A lone histidine sits among the arginines of this site on a SnoaL-like protein from Nocardiopsis, where a positively charged helical stretch lies beside strands bearing hydrophobic side chains. The structures and binding effects described here were all computed, not measured.

Target sequence: MTTTAESLHLYLTRYPKEMVSAAEDPEAVVDRYFTPDYMFLSDGVAQDRRRLLAHARAVRRKAPETDLEVQETVVEGRRVSARYTVRATINGRRMDTEIYMFGEMADDGRLSRLDQITRVLKRPTE

Starting minibinder, 63 residues: MSDEEKLLEEYEKIAREVVKDFIAAGGDDDKLSEILNKRKGLNAGAYMVVTDFFEKILAEESQ

The two are predicted to dock like this:
């Protein structure tokens, strides 16, 4: 049995890479991390299953190298929150995005609710 | 048109708007994150796709 904290960690560090990987169908990835009736808002825009799958296929065509850095997490029962950064390089350009999320995990460790905002970070000078 | 193709068309349209704003800002690379952040409802992957389109469109306009 995976704790809520462990499930959150797996989501934050593995889900983004699994979604952009050609190693398995994106349907399997969505079903691994989200309940069938999940609700996911990104900046107030619903990310239903159809949209998530289309998004994954679009991103996979770019074959991005992606790394994850988790800055903060809070877990209270099944309620979770996090601040983390997705670091990517696309066509030679660094693209780092900071995500703040609030969510709820089901008993099986999948997300039933996710509400997040995203912010593109300024490129590091160097 | 597939869902993927519709989404790519949407991201390309956004990227053309970003190019326009970027040029209006004097082509200042330090302003790109601000310009991208004005577009709400995007996630990290969407920003990646938009940025890829942005670079390709910008390269075409610089020739």
């Amino acid at each position: 049995m995976t704790t809520t904290a462990e499930s959150l960690h797996l989501y934050l560090t593995r889900y983004p890479k699994e979604m952009v990987s050609a190693a398995e169908d994106p349907e399997a990835v969505v079903d691994r991390y989200f309940t069938p009736d999940y609700m996911f808002l990104s900046d107030g825009v619903a990310q239903d299953r159809r949209r998530l799958l289309a998004h994954a296929r679009a991103v996979r065509r770019k074959a991005p190298e992606t790394d994850l850095e988790v800055q903060e997490t809070v877990v209270e029962g099944r309620r979770v929150s996090a601040r983390y950064t997705v670091r990517a390089t696309i066509n030679g350009r660094r693209m780092d995005t900071e995500i703040y999320m609030f969510g709820e995990m089901a008993d099986d460790g999948r997300l039933s609710r996710l509400d997040q905002i995203t912010r593109v970070l300024k490129r590091p000078t160097e | 048109m597939s869902d993927e193709e519709k989404l790519l068309e949407e991201y390309e349209k956004i990227a053309r708007e970003v190019v326009k704003d970027f040029i209006a800002a004097g082509g200042d690379d330090d302003k790109l994150s601000e310009i991208l952040n004005k577009r709400k409802g995007l996630n990290a992957g969407a920003y990646m796709v938009v940025t890829d389109f942005f670079e390709k469109i910008l390269a075409e306009e610089s020739q």

In the starting model, the binder's first helix lay against the target's helical stretch, with binder Tyr11 hydrogen bonded to that histidine, His55. Its second helix covered target Val120, a loop passed target Asp43, and its third helix crossed the strands around target Ile90 and Met95. Each mutant was made from, and compared with, the best binder so far, called the working design.

The first mutant had arginine in place of Ala46, glutamate in place of Met48 and serine in place of Glu55, and was predicted to bind worse. All lay in the third helix. Arg46 approached the like charge of target Arg51, Glu48 lost methionine's contact with target Ala88, and Ser55 gave up the salt bridge to target Arg93. Any of these could have contributed.

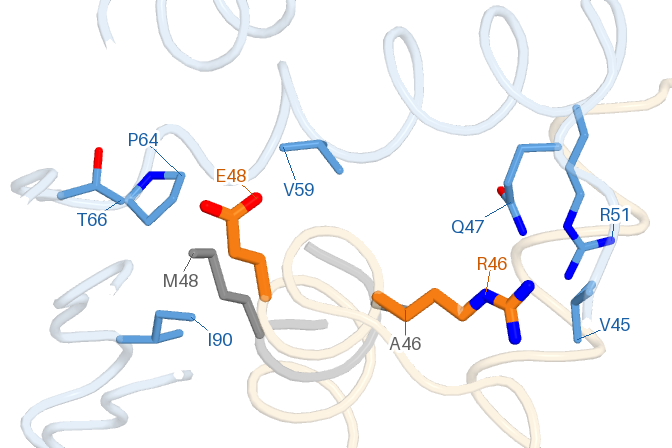
Glutamate in place of Met48 and arginine in place of Ala46, with old side chains gray, new ones orange, and target residues, including Arg51, Pro64 and Ile90, blue. Each close-up shows one of several predicted models, with close polar atoms joined by dashes; some don't hold up in repeat predictions, and the text doesn't count them.

Glutamine in place of Tyr11 had a strongly negative predicted effect. The first helix lost this hydrogen bond to target His55, which glutamine only grazed, and contacts shifted along the helix and loop. Glutamine can form hydrogen bonds too, so tyrosine's reach and rigid ring probably mattered.

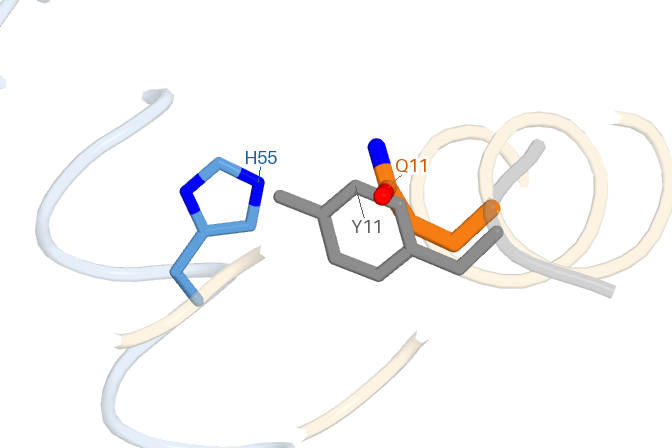
Glutamine in place of Tyr11, beside target His55.

With glutamate in place of Asp30, predicted binding was essentially unchanged. The longer side chain turned a second-helix packing contact with target Lys122 into a salt bridge, but such pairs often gain little when water competes for both charges. Asp30 stayed.

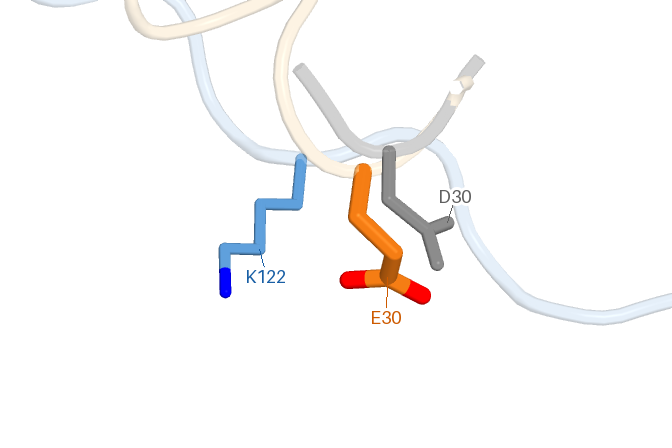
Glutamate in place of Asp30, beside target Lys122.

Lysine in place of Leu36, methionine in place of Leu42 and glycine in place of Glu55 gave a mutant predicted to bind worse. Lys36 still rested on target Val120, but brought a charge to a hydrophobic contact. The loop lost its backbone hydrogen bond to target Thr118, and glycine, a poor helix former, could not keep the salt bridge to target Arg93.

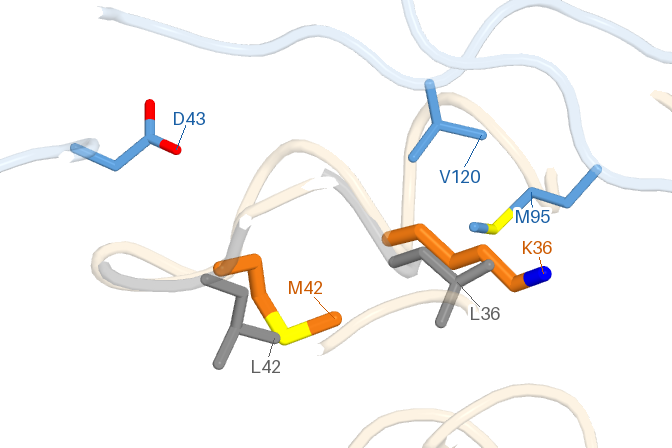
Methionine in place of Leu42 and lysine in place of Leu36, with target Asp43, Met95 and Val120.

For valine in place of Leu36, arginine in place of Gly41 and leucine in place of Phe54, the predicted effect was negative. Valine kept contact with target Val120, and binder position 54 had hardly reached the target anyway. The loop, however, lost hydrogen bonds to target Asp43, Thr118 and His55, perhaps because its shape depended on glycine's flexibility.

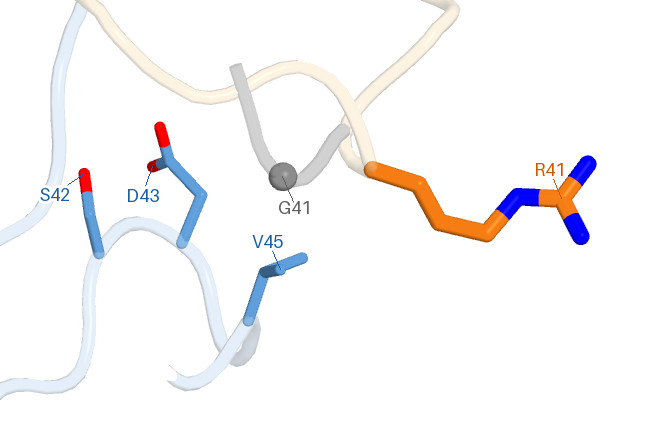
Arginine in place of Gly41, with target Ser42, Asp43 and Val45.

The mutant with alanine in place of Leu7 was predicted to bind better, and became the working design. Alanine still touched target Ala54 and His55, while the backbone of binder Gly41 gained a hydrogen bond to target Arg51. A smaller side chain may have let the first helix and loop settle more comfortably against the target.

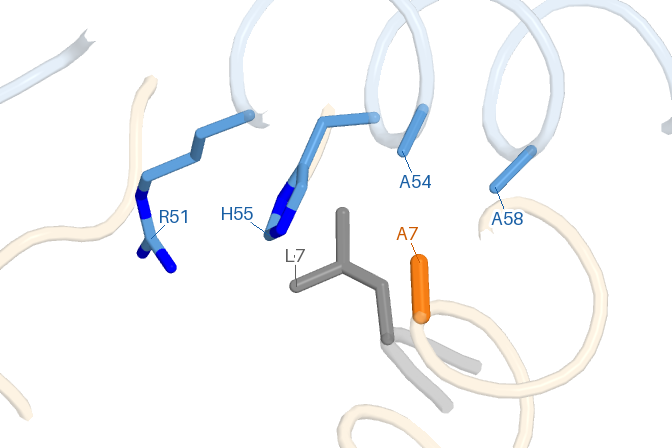
Alanine in place of Leu7, with target Arg51, Ala54, His55 and Ala58.

Aspartate in place of Glu4, aspartate in place of Phe53 and proline in place of Glu55 together had a large negative predicted effect. Asp4 kept the salt bridge to target Arg61 but packed less broadly. Asp53 paired with target Lys62, whereas Pro55 lost the bridges to target Arg93 and Arg123. Introducing proline and removing an aromatic side chain may also have destabilized the third helix.

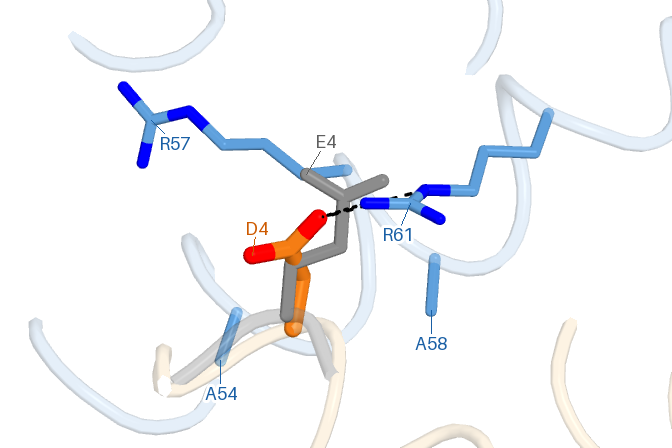
Aspartate in place of Glu4, with target Arg57, Ala58 and Arg61.

With tyrosine in place of Leu8, lysine in place of Leu36 and valine in place of Leu42, the binder was predicted to bind far worse. Tyr8 preserved leucine's packing and added a hydrogen bond to the backbone of target Ala58, and Lys36 still met target Val120. Binder Gly41, though, lost its bond to target Asp43, and binder Ala44 left target Val86, suggesting a disturbed fit around the loop.

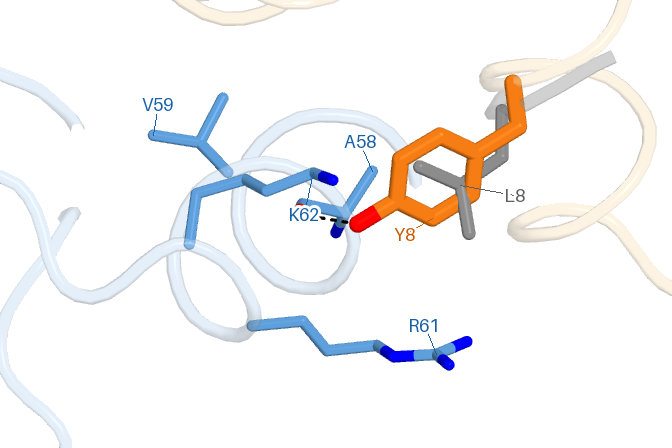
Tyrosine in place of Leu8, with target Ala58, Val59, Arg61 and Lys62.

Serine in place of Glu4, aspartate in place of Glu5 and glutamate in place of Asp52 had a positive predicted effect, and all were carried forward. Ser4 hydrogen bonded to target Arg61, and the salt bridge to that arginine passed to Asp5, at a position previously without a lasting contact. Glu52 kept its links to target Lys62 and Asn91 and added packing against the lysine. Sharing Arg61 between neighbors may have helped, though no mutation was tested alone.

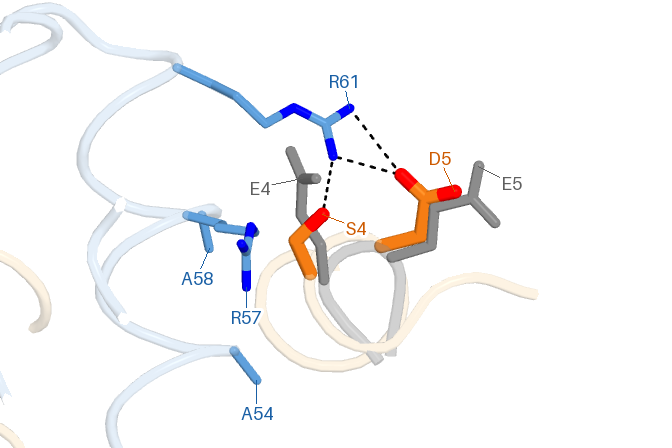
Serine in place of Glu4 and aspartate in place of Glu5, with target Arg57, Ala58 and Arg61.

A mutant carrying tyrosine in place of Asp3, isoleucine in place of Thr51 and asparagine in place of Glu52 was predicted to bind much worse. Tyr3 traded the salt bridge with target Arg50 for a hydrogen bond and packing, and Asn52 lost the bridge to target Lys62. Ile51 added contact with target Arg93, apparently too little to offset removing acids from so basic a site.

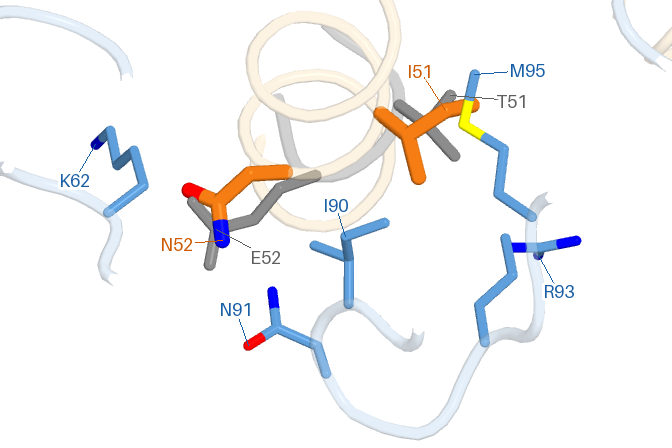
Asparagine in place of Glu52 and isoleucine in place of Thr51, with target Lys62, Asn91, Arg93 and Met95.

Combining valine in place of Ser4, leucine in place of Asn37 and glycine in place of Glu55 had a sharply negative predicted effect. The binder could not be placed reliably, so its new contacts were unknown. The replaced side chains had all made polar links: Ser4 to target Arg61, Asn37 to the backbone of target Val120, and Glu55 to target Arg93.

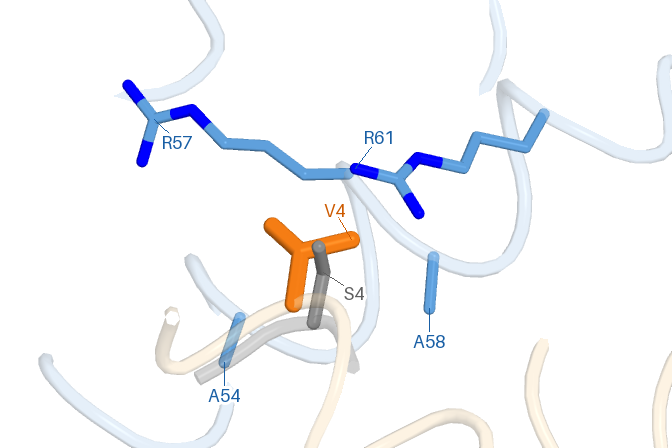
Valine in place of Ser4, with target Arg57, Ala58 and Arg61.

Alanine in place of Glu10 gave a design predicted to bind far worse. This first-helix glutamate had only brushed target Arg51 and His55, and alanine made no lasting contact. Binder Gly41 lost its bond to target Gln47, but the contacts hardly explained so large a drop. Longer-range attraction to the target's arginines is one possibility.

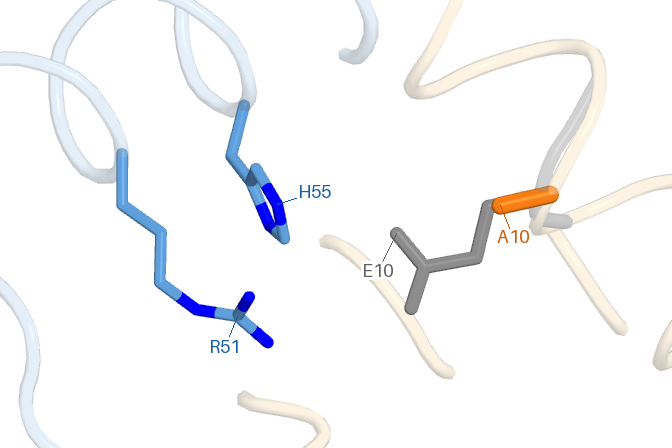
Alanine in place of Glu10, with target Arg51 and His55.

For histidine in place of Asp30, arginine in place of Met48 and aspartate in place of Glu52, the predicted effect was positive, and this mutant became the working design. Like methionine, Arg48 lay against target Ala88, Ile90, Arg93 and Met95, but it also hydrogen bonded to the backbone of Ile90 and Arg93. That plausibly outweighed its closeness to positive target Arg123. His30 and Asp52 both had weaker contacts than their predecessors, although the mutations' separate effects remained unknown.

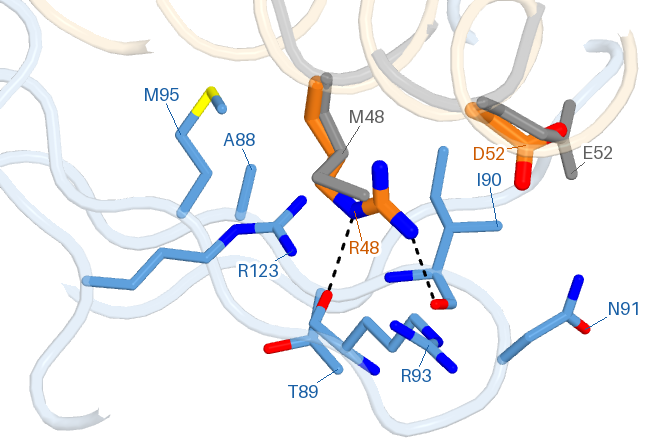
Arginine in place of Met48 and aspartate in place of Glu52, with target Ile90, Asn91, Arg93, Met95 and Arg123.

With isoleucine in place of Leu8, threonine in place of Gly41 and tyrosine in place of Ala44, predicted binding was far worse. No dependable arrangement of the complex emerged. Leu8 had rested on target Ala58 and Arg61, the Gly41 backbone had bonded to target Asp43, Gln47 and Arg51, and Ala44 had fitted against target Val86 and Thr97. Branched or larger residues may have crowded these spots.

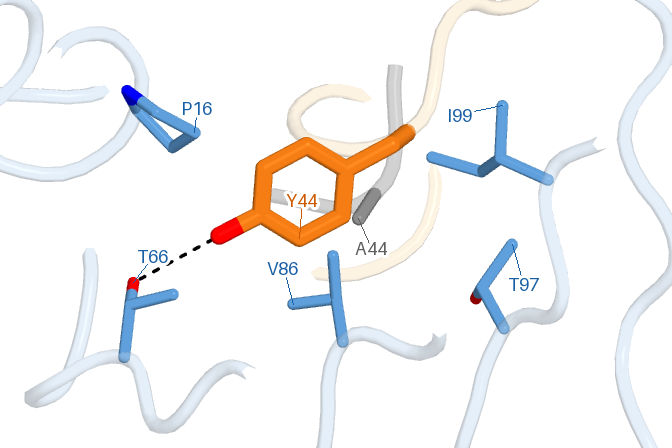
Tyrosine in place of Ala44, with target Thr66, Val86 and Thr97.

Alanine in place of Gly45, glycine in place of Asp52 and glutamine in place of Glu55 had a strongly negative predicted effect. The modelled complex was too uncertain to read contacts from. Glutamine could not reproduce the salt bridges to target Arg93 and Arg123, glycine may have loosened the third helix, and alanine may have lacked room near target Val59 and Ala88.

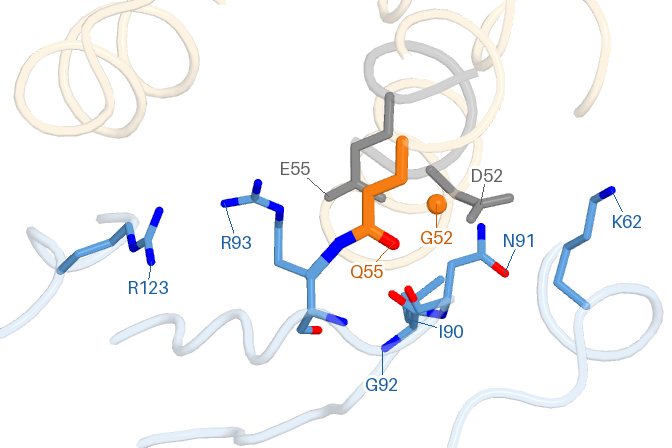
Glutamine in place of Glu55 and glycine in place of Asp52, with target Ile90, Asn91, Arg93 and Arg123.

The mutant with glutamate in place of Ser2, isoleucine in place of Tyr47 and leucine in place of Thr51 was predicted to bind much worse. Glu2 found no steady partner, Ile47 still met target Val120, and Leu51 reached target Ile90 as well as Met95. The damage may have been indirect, since binder Arg48 lost its hydrogen bond to target Ile90, and binder Gly41 lost those to target Gln47 and Arg51.

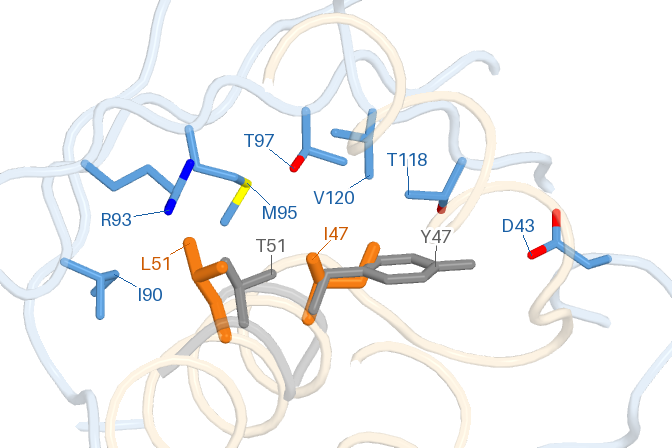
Isoleucine in place of Tyr47 and leucine in place of Thr51, with target Ile90, Met95 and Val120.

For glutamate in place of Asp5, isoleucine in place of Ala7 and methionine in place of Arg48, the predicted effect was large and negative. Glu5 dropped the salt bridge to target Arg61, and Met48 kept most of the packing without arginine's hydrogen bonds. Ile7 touched target Ala54 and Ala58 rather than His55, while binder Gly41 lost its bonds to target Gln47 and Arg51, consistent with bulk at position 7 displacing the loop.

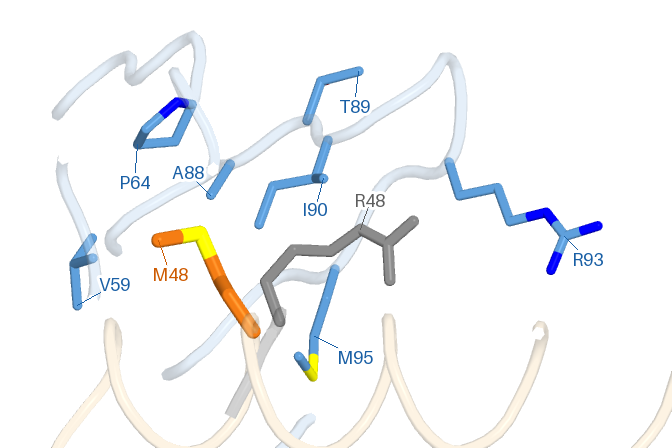
Methionine in place of Arg48, with target Ala88, Ile90, Arg93 and Met95.

Glutamate in place of Ser4, isoleucine in place of Val49 and serine in place of Asp52 produced a mutant predicted to bind far worse. Glu4 formed a salt bridge with target Arg61, Ile49 added contact with target Ala58, and binder position 52 stayed peripheral. Meanwhile binder Asp3, Ala7 and Leu8 lost packing against target Ala54, His55 and Arg61 respectively, so the larger side chains may have shifted the first helix.

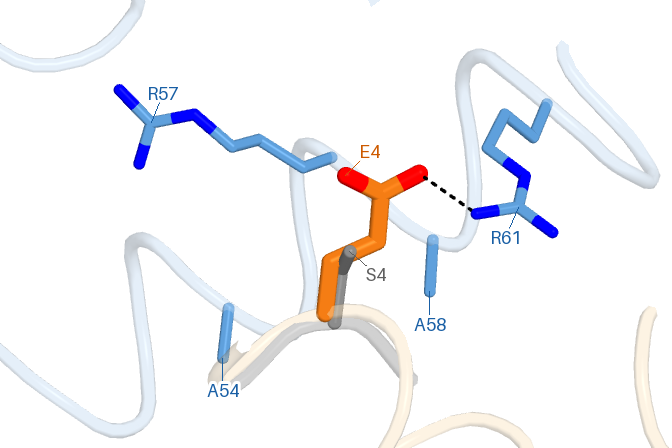
Glutamate in place of Ser4, with target Ala54, Arg57, Ala58 and Arg61.

The best design overall carried serine in place of Glu4, aspartate in place of Glu5, alanine in place of Leu7, histidine in place of Asp30 and arginine in place of Met48, with position 52 back at its original aspartate. It was predicted to bind far better than the start, with a confidently modelled interface.

Final sequence: MSDSDKALEEYEKIAREVVKDFIAAGGDDHKLSEILNKRKGLNAGAYRVVTDFFEKILAEESQ

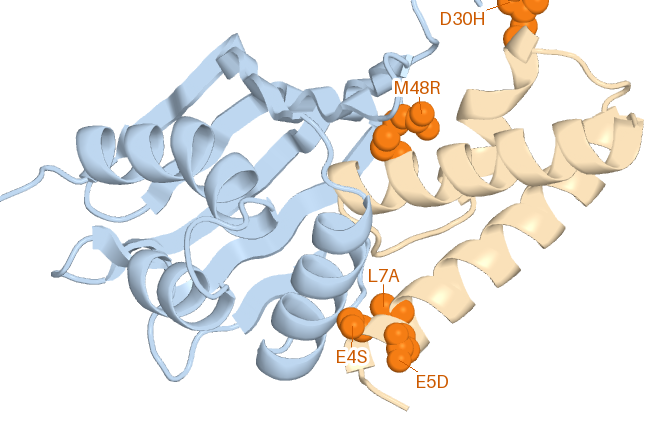
The whole final complex, with the target pale blue, the binder pale orange, and side chains that differ from the start as orange spheres.

Against this target, the predictions favored a first helix with tyrosine at position 11 and a small residue at 7, both facing target His55, plus glutamate at 10. Single mutations supported those choices. The remaining preferences were inferred from combined mutations and contacts: an acid at binder position 3 for target Arg50, serine at 4 and aspartate at 5 for target Arg61, and leucine at 36 and asparagine at 37 around target Val120. Glycine at 41 suited a loop that met the target through its backbone. In the third helix, the favored pattern was small residues at 44 and 45, arginine at 48 to pack on the strands and bond to their backbone, an acid at 52, and glutamate at 55 for target Arg93 and Arg123.

The predictions generally disfavored neutralizing acids that faced the target's basic residues, adding bulk where the fit was close, and putting proline or new glycines into the third helix. An extra local contact was a poor guide on its own, especially when the loop's backbone hydrogen bonds disappeared in the same mutant.